Mutating a minibinder against a Paenibacillus ester cyclase

The target was an ester cyclase from an unclassified Paenibacillus.

Target sequence: MTLIAEKGAQAIQKYIVAWNQYDEDALISLFTEEGSYQDSATGVPLTGKAIGVYAKSLWTAFPDLRFESGRSGVQPDGTAFIEWVLSGTNQSSFNGFPSTGNRFSIEGVDIFSIQEDKIASVRGYFNVNHLMQQLGML

Starting binder, 65 residues: SEEEEILFRLRLNFYKILAYEKLDKIKGLSDEELEKKLRKVFSRLKDEEVVKKMIKDVIEYVRKN

In silico complex, binder last:
């Protein structure tokens, strides 16, 4: 395993751990200064404080939010991926929708650009309509 | 506050994404019909000027796509 691949795998592991521990500061610290987060629900890349605000909004709506890791890989240029299953129970409002108490479980993938030991960008892909159907919000 | 502004922008973008996913079903609706549906979605927002702005932005997005 190359140094780039080892650093990339470690960065992804820390990223999943930060999400699963609801640790805003740990999550933000994993990104480069200009690093960005985007997923199918944000529609635009987020940087800095906005990443933390988004994560906290998810942890509030789903206090038991949980990423389960699947297959992962790191390419020589620092491009990487991890497949995941995300689950949680909706306990408070989500994007203005009243809480439903519904549990969800959805599959997805995050694509990373890793620079040394930091995340320069990550984009998560999942089916938003499927999430909203499970949540009972459609 | 800055946090509240960030959350507002995230919510607006999320509703644009939802509208785009339903585009074939909703683009034939009048602006009035779209507003009625969006007011149900935004029903928990108390500031009418914020609601009006979000509805306008979503409808514009639908009409441009």
């Amino acid at each position: 395993m190359t140094l780039i691949a080892e650093k990339g795998a470690q960065a992804i592991q820390k990223y999943i751990v930060a999400w699963n521990q609801y640790d805003e500061d740990a999550l933000i610290s994993l990104f480069t200064e200009e690093g960005s987060y985007q997923d199918s629900a944000t529609g635009v890349p987020l940087t800095g404080k906005a990443i933390g605000v988004y994560a906290k909004s998810l942890w509030t709506a789903f206090p038991d939010l949980r990423f389960e890791s699947g297959r992962s890989g790191v390419q020589p240029d620092g491009t990487a991926f991890i497949e995941w299953v995300l689950s949680g129970t909706n306990q408070s409002s989500f994007n203005g929708f009243p809480s439903t108490g519904n549990r969800f479980s959805i599959e997805g993938v995050d694509i990373f650009s890793i620079q040394e030991d930091k995340i320069a960008s990550v984009r998560g892909y999942f089916n938003v309509n499927h999430l909203m159907q499970q949540l009972g919000m459609l | 506050s800055e946090e509240e502004e960030i959350l507002f922008r995230l919510r607006l973008n999320f509703y644009k994404i939802l509208a785009y996913e339903k585009l074939d079903k909703i683009k034939g609706l009048s602006d009035e019909e779209l507003e009625k549906k969006l007011r149900k979605v935004f029903s928990r927002l108390k500031d009418e000027e914020v609601v009006k702005k979000m509805i306008k932005d979503v409808i514009e997005y639908v009409r441009k796509n």

None of these binders was made or assayed, and all structures and binding effects are predictions.

1. For the binder carrying R11Q/N13W/F14L, the predicted association with the target was strongly disfavored relative to the starting design, the first baseline. All three sites lay on binder helix 1. R11 had rested against target N95 and G96, N13 against V44, and F14 among A41, F94, N95, V128 and M132. The mutant could not be placed reliably on the target. Leucine may have underfilled the mostly nonpolar site of F14, although bulky W13 or shortened Q11 could also have been responsible.

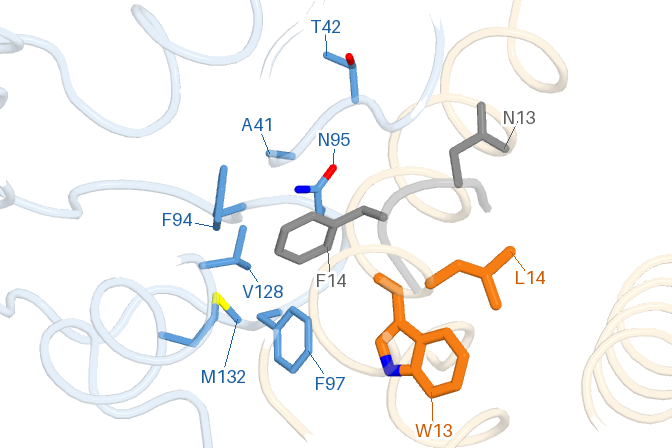
F14L and N13W on the baseline pose near target A41, F94, N95, V128 and M132, with old side chains gray, new ones orange and target residues blue. Each close-up shows one of several predicted models, with close polar atoms joined by dashes; the text counts only contacts that most of the models share.

2. Once I6A/E21R/R44T was introduced, the modelled interaction weakened sharply. On helix 1, I6 had packed against target A50 and V53, and E21 had hydrogen-bonded to the backbone of target N129. Binder loop residue R44 had only grazed target F97 and P98. No dependable binding mode emerged. Alanine removes most of the nonpolar bulk of isoleucine, and arginine cannot accept a hydrogen bond as glutamate does, so either loss may have mattered.

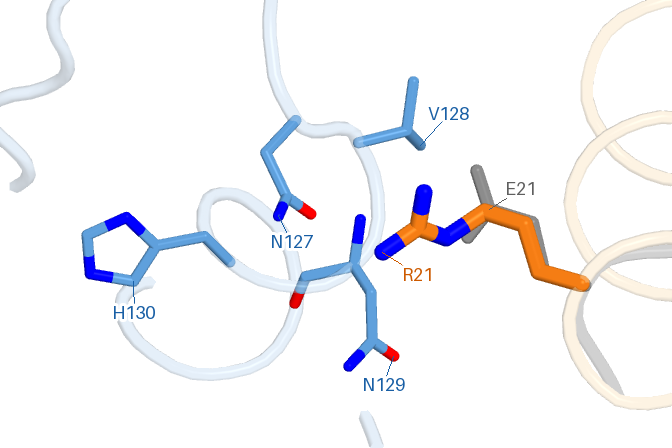
E21R on the baseline pose, beside target V128, N129 and H130.

3. Mutant E2M/F14Y was flagged for a large predicted loss of affinity. E2, at the start of helix 1, had formed a salt bridge with target K49, which uncharged methionine cannot do. Tyrosine kept the ring at binder position 14 but added a hydroxyl, which can be costly to bury without a partner. The mutant's placement was uncertain, and the two effects could not be separated.

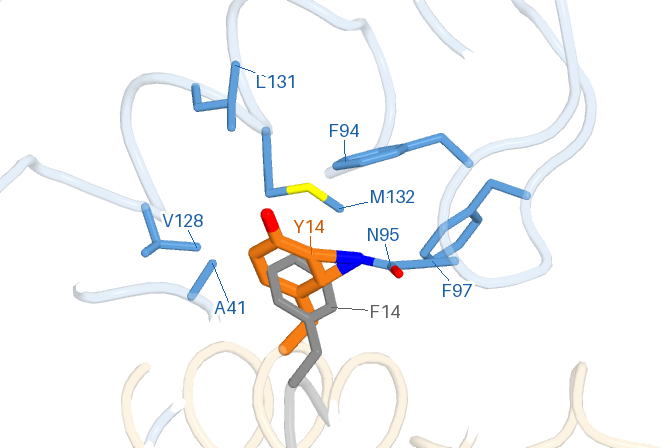
F14Y among target A41, F94, N95, V128 and M132.

4. F14H/L18F was computed to be a major loss for binding. These residues sat one turn apart on helix 1 and both touched target M132, with L18 also meeting F97. The mutant had no trustworthy pose. Histidine is smaller and more polar than phenylalanine and probably suited this greasy patch less well, while the new ring at position 18 may have crowded it.

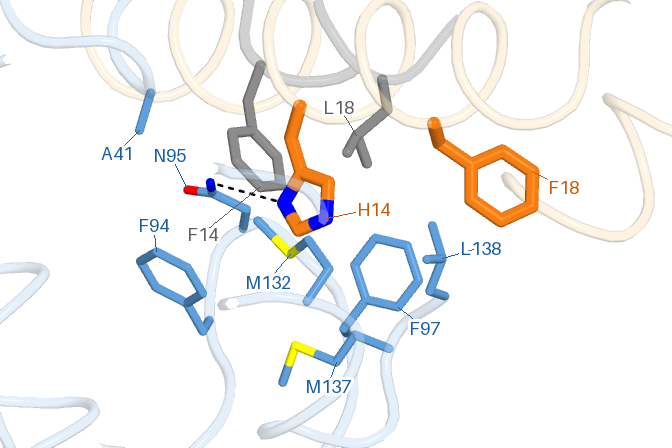
F14H and L18F near target F94, F97, M132 and L138.

5. Mutant E3R/L7Y was classed as strongly affinity-reducing in the prediction. Both helix 1 residues had leaned on target V53, and E3 had also paired with target K56. The new contacts could not be determined with confidence. Arginine would put a positive charge opposite that lysine, and tyrosine may have been too large for the space beside the valine.

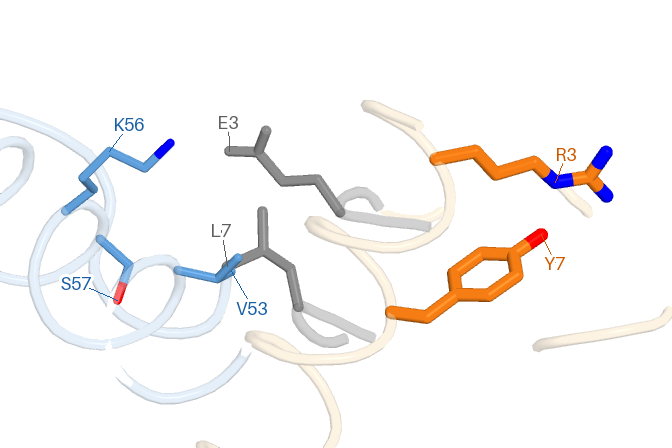
L7Y and E3R on the baseline pose, facing target V53, K56 and S57.

6. With F14E/Y15F, the expected association was far less favorable than that of the baseline, and no reliable complex was obtained. Glutamate brought a charge to the nonpolar site of binder F14. Its neighbor Y15 had packed against target N95 and F97 and hydrogen-bonded to the N95 backbone, a bond the phenylalanine side chain cannot make. Four different replacements of F14 had now fared badly, which suggested a need for phenylalanine, although each had come with other mutations.

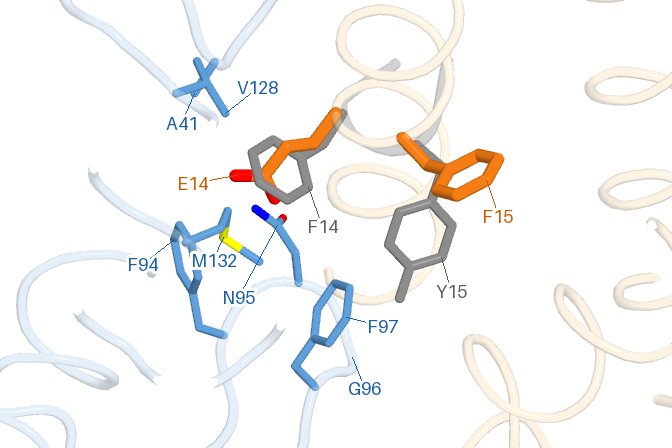
F14E and Y15F on the baseline pose, near target F94, N95, F97, V128 and M132.

7. Once L7T/E21N was introduced, the predicted interaction weakened. The mutant's position on the target was again unclear. Threonine offers less nonpolar surface to target V53 and favors a helix less than leucine, while the shorter asparagine may not have reached the backbone of target N129. Together with L7Y, this hinted that a medium aliphatic side chain suited binder position 7.

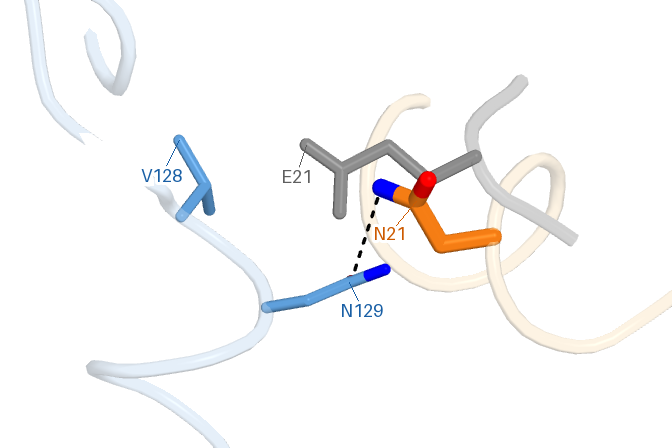
E21N beside target V128 and N129.

8. Mutant L18V/V50A/D57E was marked as a predicted gain in affinity and became the baseline. On helix 1, L18 had touched target F97 and M132, whereas V18 packed against L138. Binder K22 also gained a hydrogen bond to target N129. Positions 50 and 57, on helix 3, had no lasting target contact before or after. The smaller valine may have let helix 1 settle differently, but alanine and glutamate both favor helices more than the residues they replaced, so the credit could not be assigned.

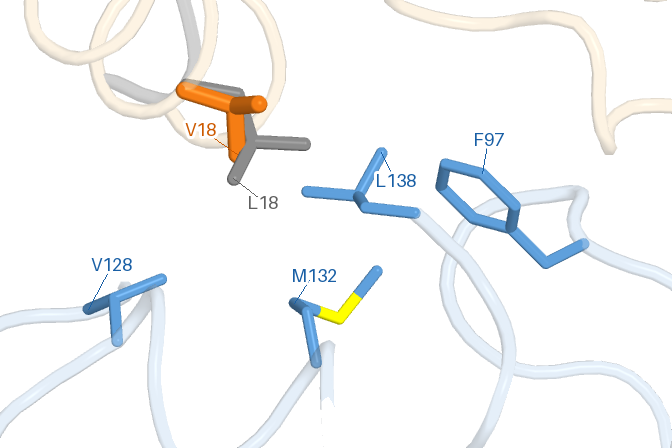
L18V among target F97, V128, M132 and L138.

9. I26V/R44E was a modelled loss for binding. Both sites lay in binder loops. Position 26 stayed off the interface, while R44 had packed against target M137 and E44 found no steady partner. Binder F14 gained contact with target F97, and I17 with V128, but Y15 lost its packing on N95, and both F42 and L45 left F97. Losing this support from outside helix 1 may have outweighed the gains.

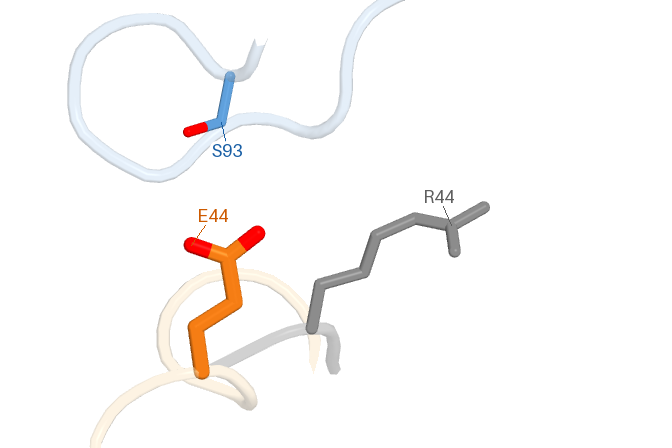
R44E near target S93, with the baseline binder laid onto the mutant's pose.

10. The prediction placed I17P/V18G/K40E among the strongly affinity-reducing mutants. I17 had packed against target A41 and V18 against L138, and neither replacement held a contact. Position 40, on helix 2, remained away from the target. The binder shifted, losing its E3 salt bridge to target K56, its K22 hydrogen bond to N129 and its F42 packing on F97. Proline lacks the backbone hydrogen donor a helix needs, and glycine is very flexible, so the pair probably disrupted helix 1.

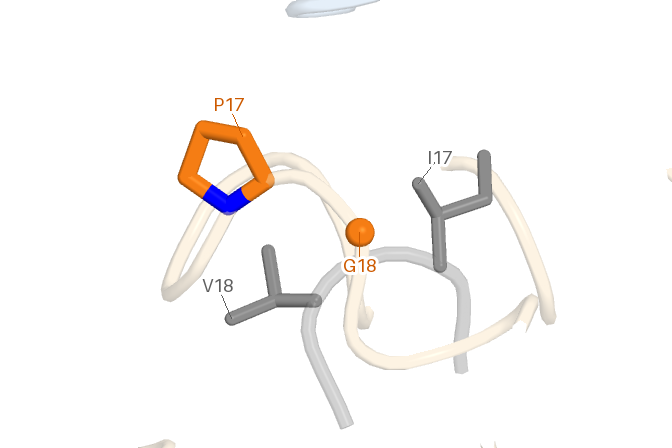
I17P and V18G, with the baseline binder laid onto the mutant's pose and no target residue close enough to draw.

11. For the binder carrying R44E/K53Q, the computed association was favored over the baseline, and both mutations were carried forward. The loop at binder position 44 traded its packing on target M137 for a light touch on P98 and L138, and F14 gained contact with F97. Position 53, on helix 3, stayed clear of the target. R44E had also been part of the losing mutant 9, so its companion mutation evidently mattered: I26V may have been harmful, K53Q helpful, or both.

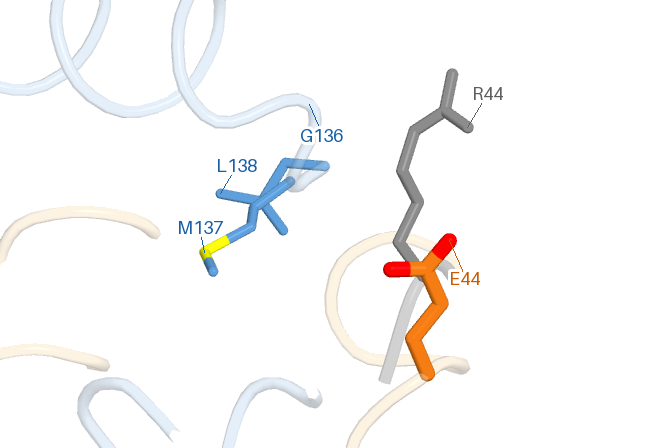
R44E next to target G136, M137 and L138.

12. With D24M/R63K in place, the interaction was predicted to weaken. Neither loop position 24 nor helix 3 position 63 touched the target steadily in either design. Elsewhere, binder N13 gained packing on target V44, while F42 lost F97 and L45 lost G96. The mutations presumably acted indirectly, and the contacts did not reveal how.

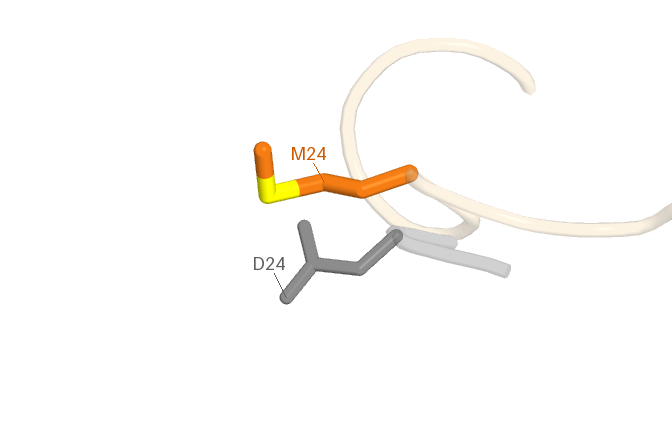
D24M, with no target residue close enough to draw.

13. Mutant I17P/K40E was flagged for a steep drop in predicted affinity and gave no credible binding mode. I17 had covered target A41, whereas binder K40 had been outside the interface. This repeated mutant 10 on a newer baseline with V18 left intact, so the glycine was not needed for a large loss. Proline within the main contact helix was the likelier cause.

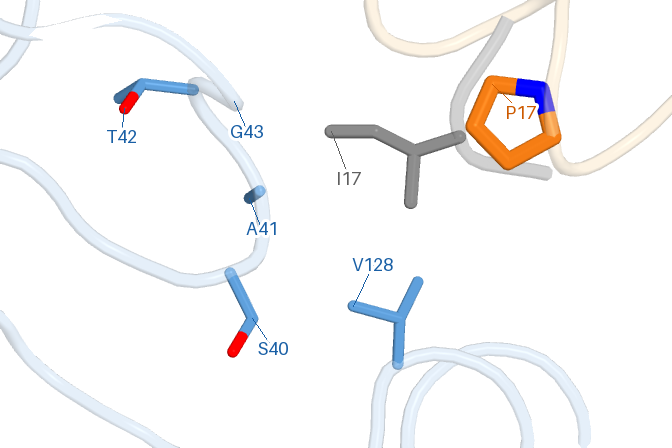
I17P beside target S40, A41, T42 and V128.

14. V18G/E33G/E48P was expected to be a severe loss for binding, and its pose could not be established. Glycine removed the side chain that had met target L138. E33, on helix 2, and E48, in a loop, had made no regular target contact. With glycines in two helices and a proline constraining the loop, the binder's fold may have suffered as well as its interface.

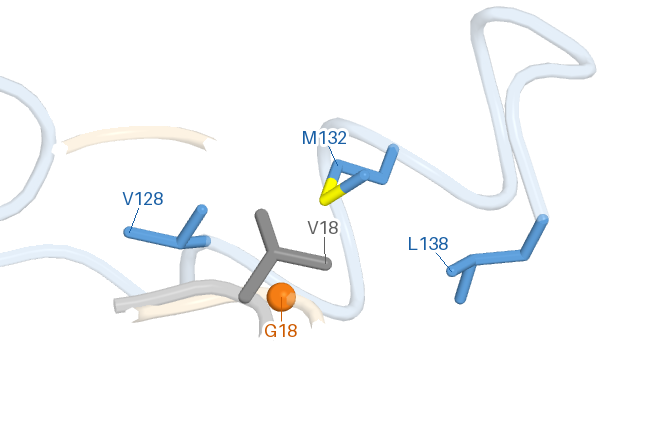
V18G near target V128, M132 and L138.

15. Mutant S1D/V58S was classed as strongly affinity-reducing by the computation. Neither the binder's first residue nor position 58, on helix 3, engaged the target before or after. Binder N13, I17 and V18 gained packing on target V44, V128 and M132, respectively, but Y15 lost both its hydrogen bond to the N95 backbone and its packing on N95 and F97. Polar serine may have loosened the packing between the binder's helices, displacing Y15 from a distance.

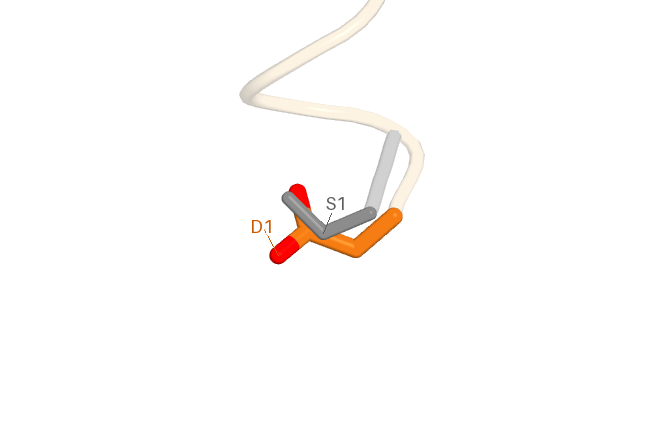
S1D, with no target residue close enough to draw.

16. For the binder carrying K40E/R63K, the predicted association was more favorable than that of the baseline, which it replaced. The two sites, on helices 2 and 3, remained out of contact with the target. Binder N13 gained packing on target V44 and F14 lost its contact with F97, an exchange that did not clearly explain the improvement. Both mutations had appeared in losing mutants, which pointed to I17P and D24M as the likelier liabilities there.

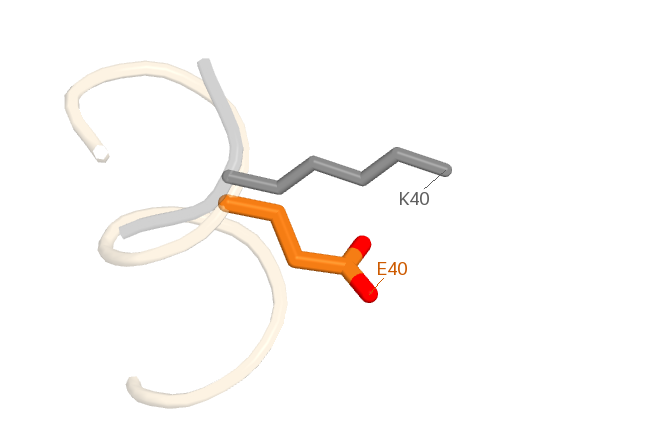
K40E, with no target residue close enough to draw.

17. Once G28D/L29S/K37F was introduced, the modelled interaction weakened greatly. Loop positions 28 and 29 and helix 2 position 37 had no steady target partners in either design. Binder R11 gained target G96 and F14 regained F97, but V18 lost L138 and F42 lost F97. Replacing a flexible glycine and a nonpolar leucine may have reshaped the loop leading into helix 2. As in mutants 9, 10 and 12, separation of F42 from F97 accompanied a poorer prediction.

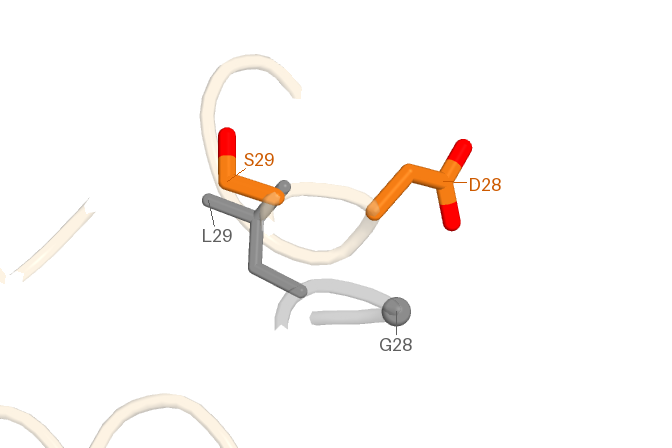
G28D and L29S, with the baseline binder laid onto the mutant's pose and no target residue close enough to draw.

18. Mutant R11S/Y15Q/V18E was marked for a large expected loss of affinity. On helix 1, R11 and Y15 had packed against target N95, Y15 had hydrogen-bonded to its backbone, and V18 had met L138. The mutant could not be positioned with confidence. Serine lacks the reach of arginine, glutamine lacks the ring of tyrosine, and glutamate would set a charge against a leucine, so all three may have contributed.

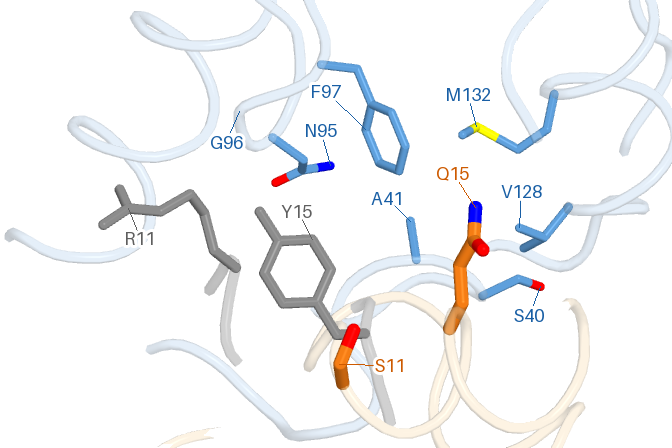
Y15Q and R11S on the baseline pose, near target N95, G96 and F97.

The best design was mutant 16, which carried L18V/K40E/R44E/V50A/K53Q/D57E/R63K. It was predicted to bind far better than the starting design, with a confidently modelled interface.

Final binder: SEEEEILFRLRLNFYKIVAYEKLDKIKGLSDEELEKKLREVFSELKDEEAVKQMIKEVIEYVKKN

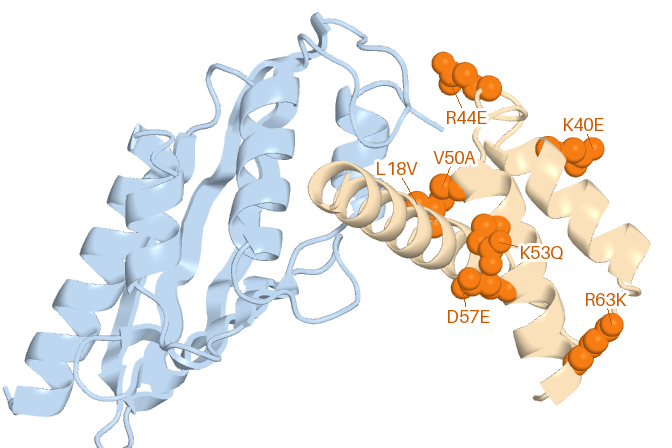
The final complex, with the target pale blue, the binder pale orange and side chains that differ from the start shown as orange spheres.

For this target, the predictions favored an unbroken helix 1 with a largely nonpolar contact face. At its start, acidic E2 and E3 paired with target K49 and K56. Aliphatic I6, L7 and L10 covered target A50, V53, L46 and Y54. F14 made the broadest contact, with target A41, F94, N95, V128 and M132, while Y15 supplied a ring and a hydrogen bond at N95, supported by the long side chain of R11. N13 met target V44, I17 met A41, and a compact nonpolar valine at position 18 met L138. Beyond helix 1, hydrophobic F42 and L45 held target F97, with E44 beside P98.

The predictions disfavored mutants that replaced F14 or Y15, removed the acidic residues facing the target's lysines, put proline or glycine into helix 1, or gave position 18 a ring or a charge. Mutants that made L29 or V58 polar also fared poorly, whereas most retained mutations were polar exchanges or conservative changes at the edge of the interface or outside it. Because no mutation was tried alone, these preferences remain inferences from combinations.